Substitutions in an antibody Fv against a PIN-like protein

The target was a DUF5615 family PIN-like protein from Truepera sp., possibly a single domain of it: MKFLTDEHIPPALLRGLLRERPKLDIAEVRKAGLVGKPDPLILERAAAEGRILITRDVSTMPDYAYARVKAGLPMPGVFIWRRKASIGEVLASLLLITAVSQEEEWDQQVIYVPLD

The starting Fv: VH: DVQLQESGPSLVKPSQTLSLTCSVTGDSITYDNWSWIRKFPGNRLEYMGYVSHKGSADYNPSLKSRISITRDTSKNQYYLDLNSVTTEDTATYYCANNKHFYWGQGTLVTVSA VL: DIVLTQSPATLSVTPGNSVSLSCRASQSIQNNLHWYQQKSHESPRLLIKYADDPESGIPSRFSGSGSGTDFTLSINSVETEDFGMYFCQQDLEDLWTFGGGTKLEIK

Here is the predicted structure of the unmutated complex.
């Protein structure tokens, strides 16, 4: 399962994921030269690399992800950090998702983490 | 890449409406939520409100009766209107984007007779 | 209404010494707390986002810690360019709030 994290995802989340799942392929917006880029460009990069986007952008990213789906454009998945969720809750939810699901289950999906 | 620039009058008379423009370059204002913040002479910051990427707005409750934040996507600009100003509205006014925390340079507005 | 209380209001320090600035929230804001520096005639500059994540290009002497209600900005070995105002800001809710600020000045 391949991820792209936006610049607002704390490094501690990435460290926690990689400690438990060392083989996860995680790219970071802040290391890819994408800091400050608009949501459509971030989604385009995620799609081009086959990556599920992990983001804290509750306000705007869902709309742009749905716009890609409606337009029939590639969208491997978007995981939205729930506004009031702690890092520990999000980490636990993501570890569960990586253990019990296949990457393809999230194609064209926008979901909120932690899961209910 | 995103730049924000405030513009408008530097002097406004009491009881008038203070109207400011934020001009955004380097990105479309439809990609973020856009804020107005002010700094009073005593270095206190006050968040005034924002206009969303969909054009809806929300405001600081203390200003709700006299504030309006709107946008024009064709000009890539958003606006502050503050009605019925007093000398206590003298401040430096900033525009900012919410996702990336970029701020404009600020514009000082003095409310004086 | 989430209130942020910063202390002290003024902090005098000799360059080379280390300091800590406090921000306390009236209710839990998780890690949704950001620190800014503002020098005279400049716009606020983001230092630390989400309590402990330094913004790109920020000197390593700046660090943040805390979660929930109690937050600290630490400056190790203060330099002369560090003097100015420091603000905390929360965005747990869509409407931001700011702390009252701490003035860092030369002793």
């Amino acid at each position: 399962m391949k991820f792209l994290t936006d610049e607002h995802i704390p490094p501690a989340l990435l460290r926690g994921l990689l400690r438990e799942r060392p083989k996860l392929d995680i790219a970071e917006v802040r290391k890819a030269g994408l800091v400050g880029k608009p949501d459509p460009l971030i989604l385009e990069r995620a799609a081009a690399e086959g990556r599920i986007l992990i983001t804290r952008d509750v306000s705007t990213m869902p709309d742009y992800a749905y716009a890609r789906v409606k337009a029939g454009l590639p969208m491997p998945g978007v995981f939205i950090w729930r506004r009031k969720a702690s890092i520990g809750e999000v980490l636990a939810s993501l570890l569960l998702i990586t253990a019990v699901s296949q990457e393809e289950e999230w194609d064209q999906q926008v979901i909120y983490v932690p899961l209910d | 890449d995103v730049q924000l620039q405030e513009s408008g009058p530097s002097l406004v008379k009491p009881s008038q409406t203070l109207s400011l423009t934020c001009s955004v370059t380097g990105d479309s204002i439809t990609y973020d939520n856009w804020s107005w913040i002010r700094k009073f002479p005593g270095n206190r910051l006050e968040y005034m409100g924002y206009v969303s990427h969909k054009g809806s707005a929300d405001y600081n409750p203390s200003l709700k009766s006299r504030i309006s934040i709107t946008r024009d996507t064709s000009k890539n600009q958003y606006y502050l209107d503050l009605n019925s100003v007093t000398t206590e509205d003298t401040a430096t006014y900033y525009c900012a984007n919410n996702k990336h925390f970029y701020w404009g340079q600020g514009t000082l507005v003095t409310v004086s007779a | 209404d989430i209130v942020l209380t910063q202390s002290p209001a003024t902090l005098s320090v000799t360059p080379g010494n280390s300091v800590s600035l406090s921000c306390r929230a009236s209710q839990s804001i998780q890690n949704n707390l950001h620190w800014y520096q503002q020098k005279s005639h400049e716009s606020p500059r983001l230092l630390i986002k989400y309590a402990d994540d330094p913004e790109s290009g920020i000197p390593s002497r700046f660090s943040g810690s805390g979660s929930g209600t109690d937050f600290t900005l630490s400056i190790n070995s203060v330099e002369t360019e560090d003097f100015g105002m420091y603000f905390c800001q929360q965005d747990l809710e869509d409407l931001w709030t700011f702390g009252g600020g701490t003035k860092l000045e030369i002793k």

The site was mostly loops. It included Glu7 to Pro11, Arg30, Gly36 to Pro40, Arg56 to Tyr64, and Arg83 to Ser86. Numbering is sequential along each chain. Binder residues are marked heavy or light, and unmarked residues are the target's. All structures and outcomes were computed, and none was tested experimentally.

The first mutant was heavy His100Asn + light Gln30Asp. The histidine had hydrogen-bonded to Glu7 and rested on Gly36, while the glutamine had met the Lys84 backbone and Ser86. The pair seemed not to matter for predicted binding and was not kept. Heavy Asn100 preserved the Glu7 bond and light Asp30 found the Ile87 backbone, so the polar contacts were perhaps equivalent.

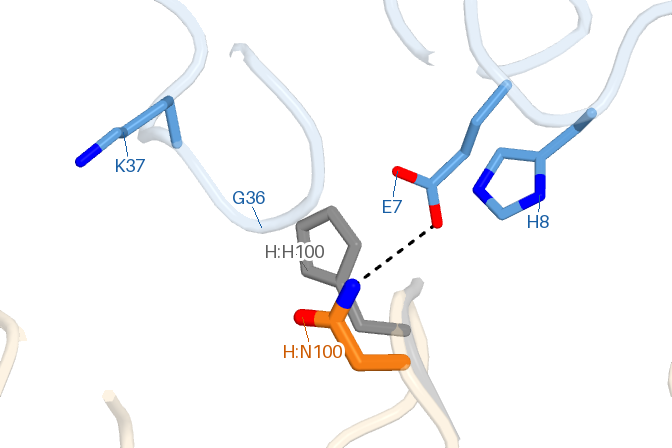
Heavy His100Asn beside Glu7 and Gly36, with the old side chain gray, the new one orange and target residues blue. The close-ups each come from a single predicted structure, whose polar contacts are dashed; a bond that most other predictions lack is treated as absent in the text.

Light Asp53Tyr, in CDR-L2, replaced a salt bridge to Arg30. Predicted affinity increased greatly, and this became the current lead. The tyrosine hydrogen-bonded to the Glu7 backbone and lay against His8, Pro10 and Pro11, while heavy Phe101 also reached His8. Covering these rings was probably worth more than the salt bridge.

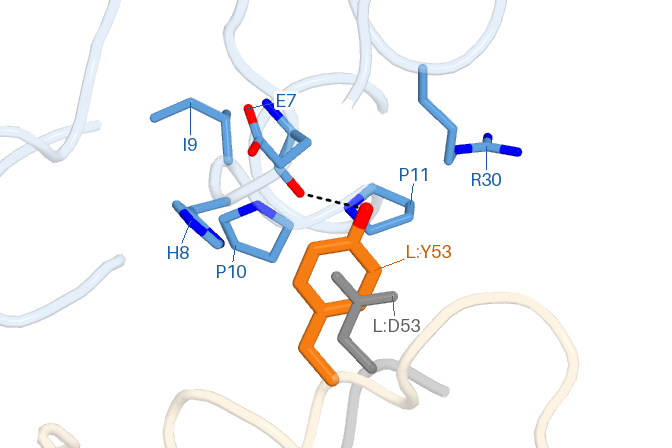
Light Asp53Tyr with the Glu7 to Pro11 stretch and Arg30.

Heavy Lys99Leu changed a CDR-H3 residue that had bridged Asp39 and Asp57 and bonded to His8 through its backbone. Modelled binding was severely impaired, and no reliable pose emerged. Leucine presumably left both carboxylates without their positive partner.

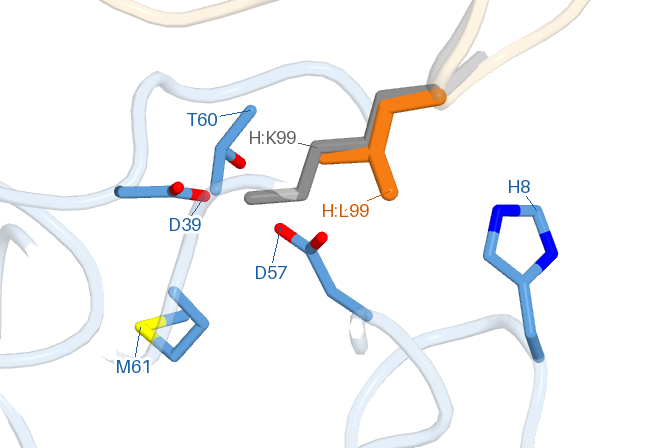
Heavy Lys99Leu laid onto the earlier pose, near His8, Asp39 and Asp57.

In heavy Asp27Arg + light Tyr53Pro, the aspartate had touched Pro38 and the tyrosine had covered His8, Pro10 and Pro11. The mutant was predicted to associate far less readily than the current lead. Heavy Arg27 bonded to the Gly36 backbone, but light Pro53 made no lasting contact. Losing the tyrosine was the likelier cause.

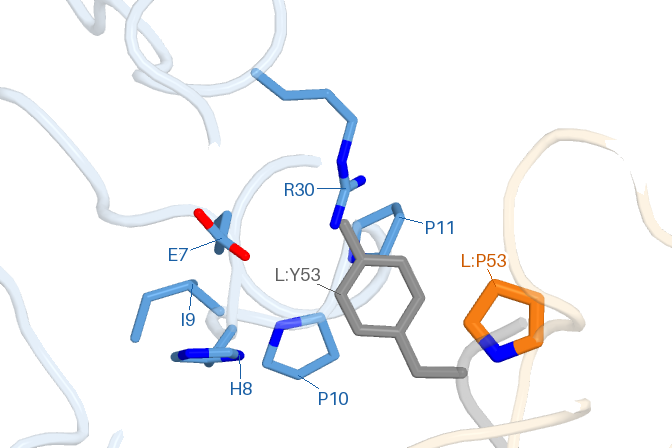
Light Tyr53Pro with Glu7, His8, Pro10 and Pro11.

Light Lys49Arg + light Tyr50Phe altered two neighbours of His8. The framework lysine had also bonded to the Glu7 backbone, and the tyrosine had leaned on Arg56. With both present, the hold on the target was expected to loosen sharply. The phenylalanine kept its packing. The arginine bridged to Glu7 but sat near the like-charged Arg30, and light Tyr53 lost its backbone bond, suggesting a disturbed arrangement around His8.

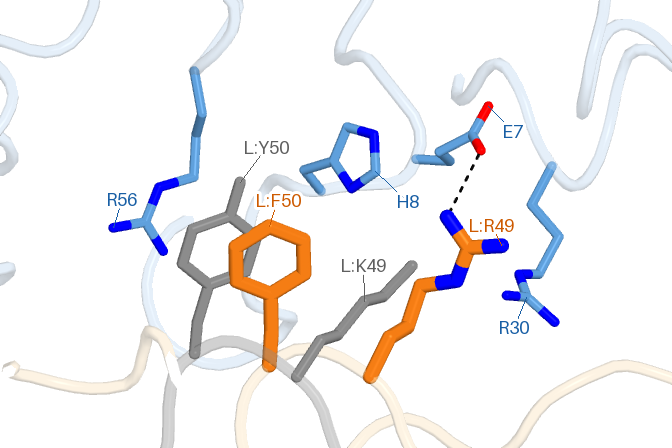
Light Lys49Arg + light Tyr50Phe among Glu7, His8, Arg30 and Arg56.

Heavy His100Asn + light Leu92Ser changed the histidine at Glu7 and Gly36 and a CDR-L3 leucine lying against Arg83. The pair appeared to hurt predicted binding. Heavy Asn100 still bonded to Glu7, and light Ser92 traded Arg83 for a hydrogen bond to Lys84. The asparagine had been tolerated earlier, so suspicion fell on the smaller serine, though it was never tried alone.

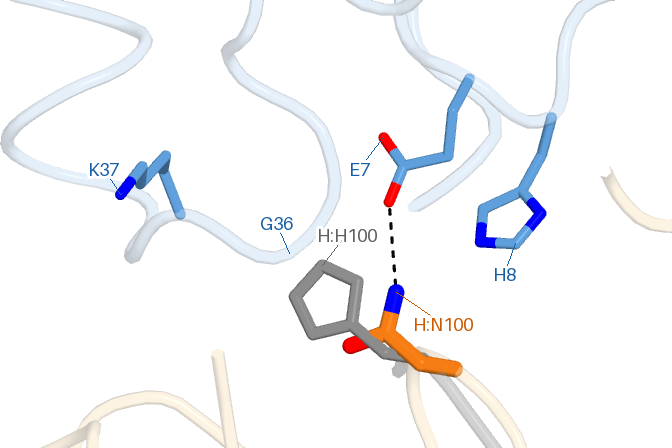
Heavy His100Asn near Glu7, His8 and Gly36.

In heavy Thr30Ile + light Gln30Glu, the threonine had bonded through its backbone to Tyr64, and the glutamine had lain along Lys84, Ala85 and Ser86. Computed affinity increased, and this became the current lead. Both new residues kept the same contacts, leaving the gain unexplained. The glutamate's charge may have suited this basic loop, but neither substitution was isolated.

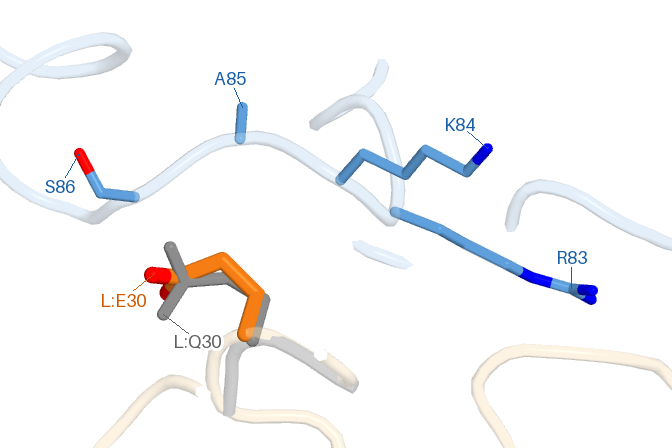
Light Gln30Glu beside the Arg83 to Ser86 loop.

Heavy Asn33His changed a CDR-H1 residue that only grazed Ser59 and Thr60. The model returned essentially unaltered binding, and the current lead stayed. Histidine made equally faint contact, as might be expected at the margin of the interface.

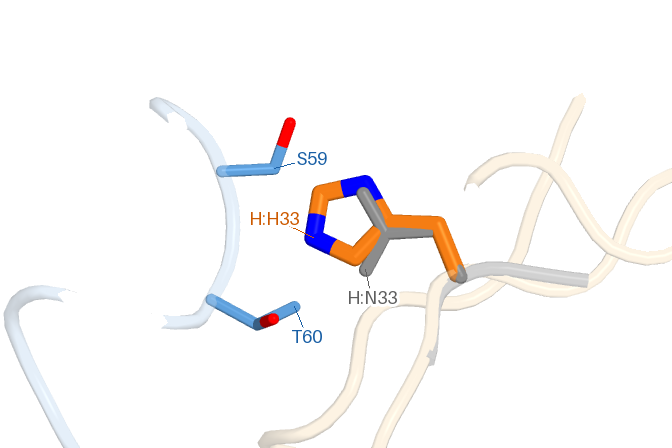
Heavy Asn33His near Ser59 and Thr60.

Heavy Lys99Val + light Glu93Ala replaced the lysine bridging Asp39 and Asp57 and a glutamate that brushed Arg83. Predicted association was far poorer than for the current lead, and the complex could not be placed with confidence. As with leucine, loss of the lysine's charge was probably enough.

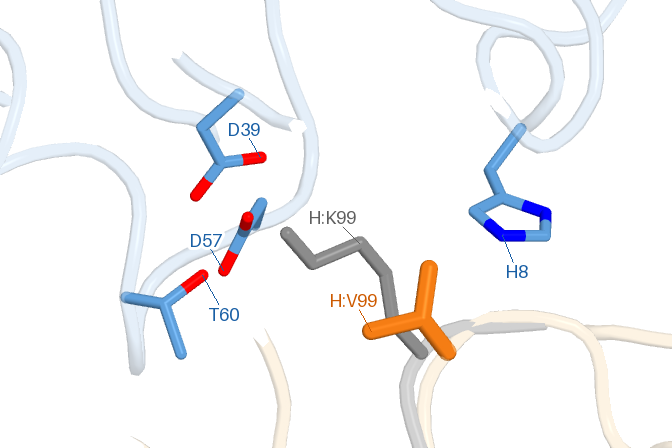
Heavy Lys99Val laid onto the earlier pose, near Asp39, Asp57 and Thr60.

In heavy His53Lys + light Glu30Phe, the CDR-H2 histidine had bonded to Asp63 and rested on Thr60 and Tyr64, while the glutamate had followed Lys84 to Ser86. The modelled hold loosened greatly. The lysine bridged to Asp63 but left Tyr64, and the phenylalanine touched only Lys84. Reduced packing at either place could have outweighed the new salt bridge.

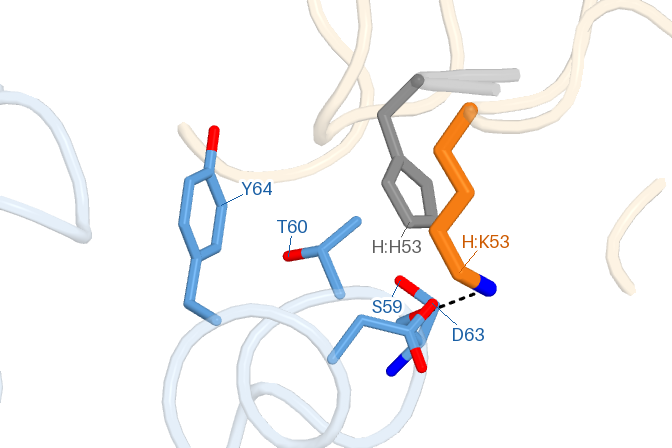
Heavy His53Lys with Thr60, Asp63 and Tyr64.

Heavy Asn33Ser + light Asn31Asp changed one asparagine skimming Ser59 and Thr60 and another bonded to Arg56. The pair made little apparent difference to predicted binding and was set aside. The serine had no stable contact, and the aspartate formed a salt bridge with Arg56, which seemed content with either a neutral or a charged partner.

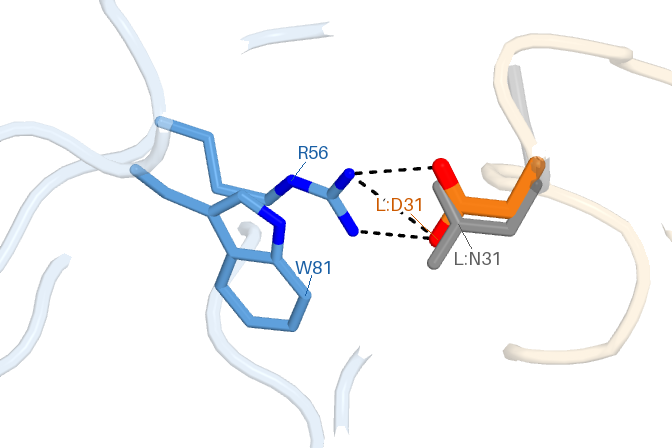
Light Asn31Asp with Arg56 and Trp81.

In heavy Ile30Met + light Tyr50Glu, the isoleucine had made a backbone bond to Tyr64, and the tyrosine had packed against His8 and Arg56. Predicted affinity fell steeply relative to the current lead. Methionine kept the bond. Glutamate hydrogen-bonded to His8 but lost the ring's packing, and heavy Phe101 also left His8, making the missing tyrosine the more plausible cause.

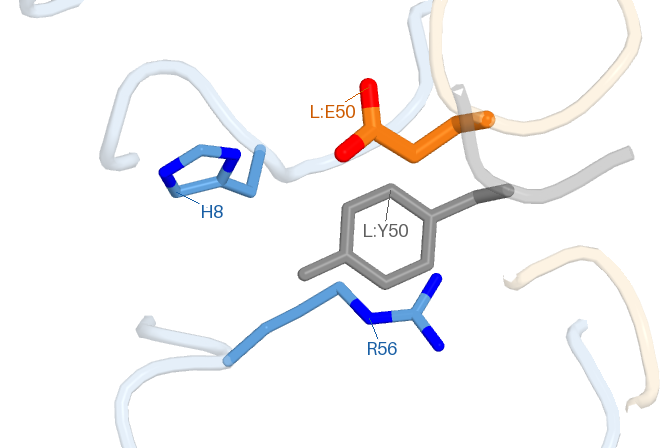
Light Tyr50Glu with His8 and Arg56.

Heavy Tyr31Phe + light Asn32Leu changed a ring set against Pro38, Pro40 and Tyr64 and an amide bonded to the Arg83 backbone. Computed binding was badly impaired. Phenylalanine retained its packing, whereas leucine touched Arg83 without the bond, and light Glu30 and light Leu92 lost contacts with that loop. The amide may have held the loop in register, although the missing hydroxyl could also have mattered.

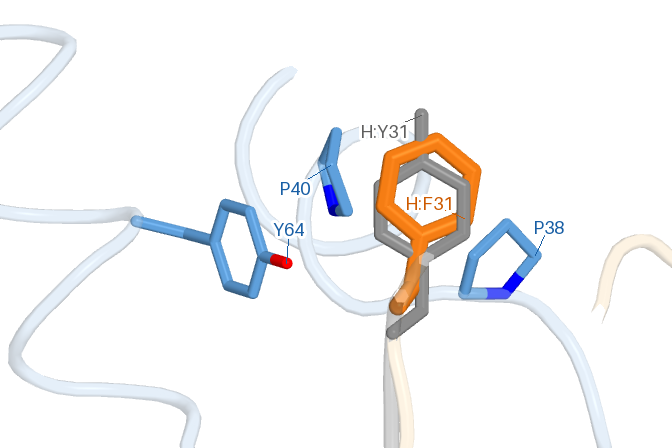
Heavy Tyr31Phe against Pro38, Pro40 and Tyr64.

Light Tyr53Asp put the starting residue back in place of the ring on His8, Pro10 and Pro11. This mutant was predicted to associate less readily than the current lead. The Arg30 salt bridge returned, but light Lys49 again sat near that arginine's like charge. This single substitution supported the value of the tyrosine.

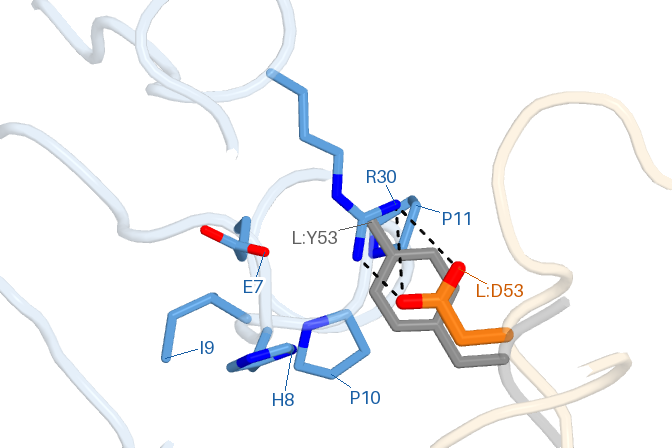
Light Tyr53Asp with His8, Pro10, Pro11 and Arg30.

In heavy Asn33His + heavy Asn98Asp, the first asparagine had grazed Ser59 and Thr60, and the second, in CDR-H3, had no consistent target contact. The predicted hold tightened, and this became the current lead. Neither position gained contacts, though light Asp94 now bonded to Ser59 and heavy Asp32 sat near the like-charged Asp39. Since the histidine alone had been neutral, the gain probably required heavy Asp98, perhaps through an effect on loop shape.

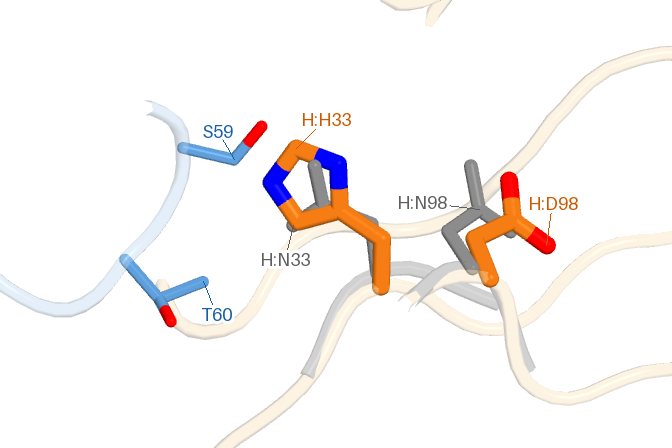
Heavy Asn33His + heavy Asn98Asp, with Ser59 and Thr60.

Heavy Asp32Pro + light Glu30Gly replaced the aspartate near Asp39 and the glutamate along Lys84 to Ser86. The pair seemed to hurt predicted binding severely. Proline only brushed Thr60, and glycine scarcely reached Lys84. Lost packing or an altered CDR backbone may have outweighed any relief of repulsion.

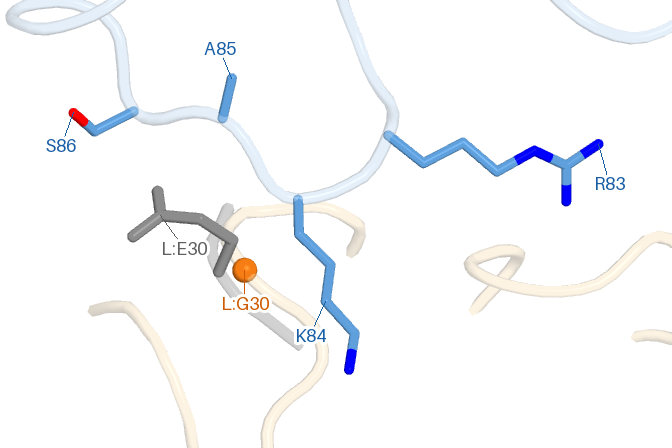
Light Glu30Gly beside Lys84, Ala85 and Ser86.

The best design carried heavy Thr30Ile + heavy Asn33His + heavy Asn98Asp + light Gln30Glu + light Asp53Tyr. Its interface was modelled confidently, and it was predicted to bind far better than the start.

Its sequence: VH: DVQLQESGPSLVKPSQTLSLTCSVTGDSIIYDHWSWIRKFPGNRLEYMGYVSHKGSADYNPSLKSRISITRDTSKNQYYLDLNSVTTEDTATYYCANDKHFYWGQGTLVTVSA VL: DIVLTQSPATLSVTPGNSVSLSCRASQSIENNLHWYQQKSHESPRLLIKYADYPESGIPSRFSGSGSGTDFTLSINSVETEDFGMYFCQQDLEDLWTFGGGTKLEIK

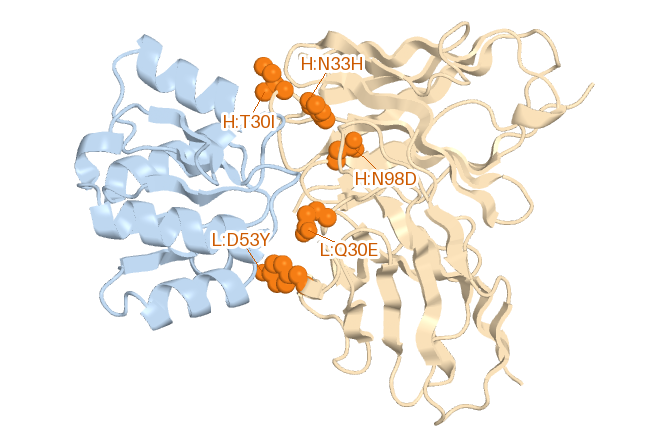
The final complex, with the target pale blue, the binder pale orange and side chains that differ from the start as orange spheres.

The predictions most clearly favored lysine at heavy 99, pairing with Asp39 and Asp57, and tyrosine at light 53, covering His8, Pro10 and Pro11. Evidence from paired substitutions also favored keeping light Lys49 and light Tyr50 around His8, heavy Tyr31 and heavy His53 against Tyr64, and light Glu30, light Asn32 and light Leu92 along the Arg83 to Ser86 loop. Heavy Asp98 appeared useful alongside heavy His33 without touching the target, while heavy 33 and light 31 tolerated polar alternatives. The predictions disfavored aliphatic residues at heavy 99, and generally disfavored giving up ring packing or backbone hydrogen bonds, even when a new salt bridge came in exchange.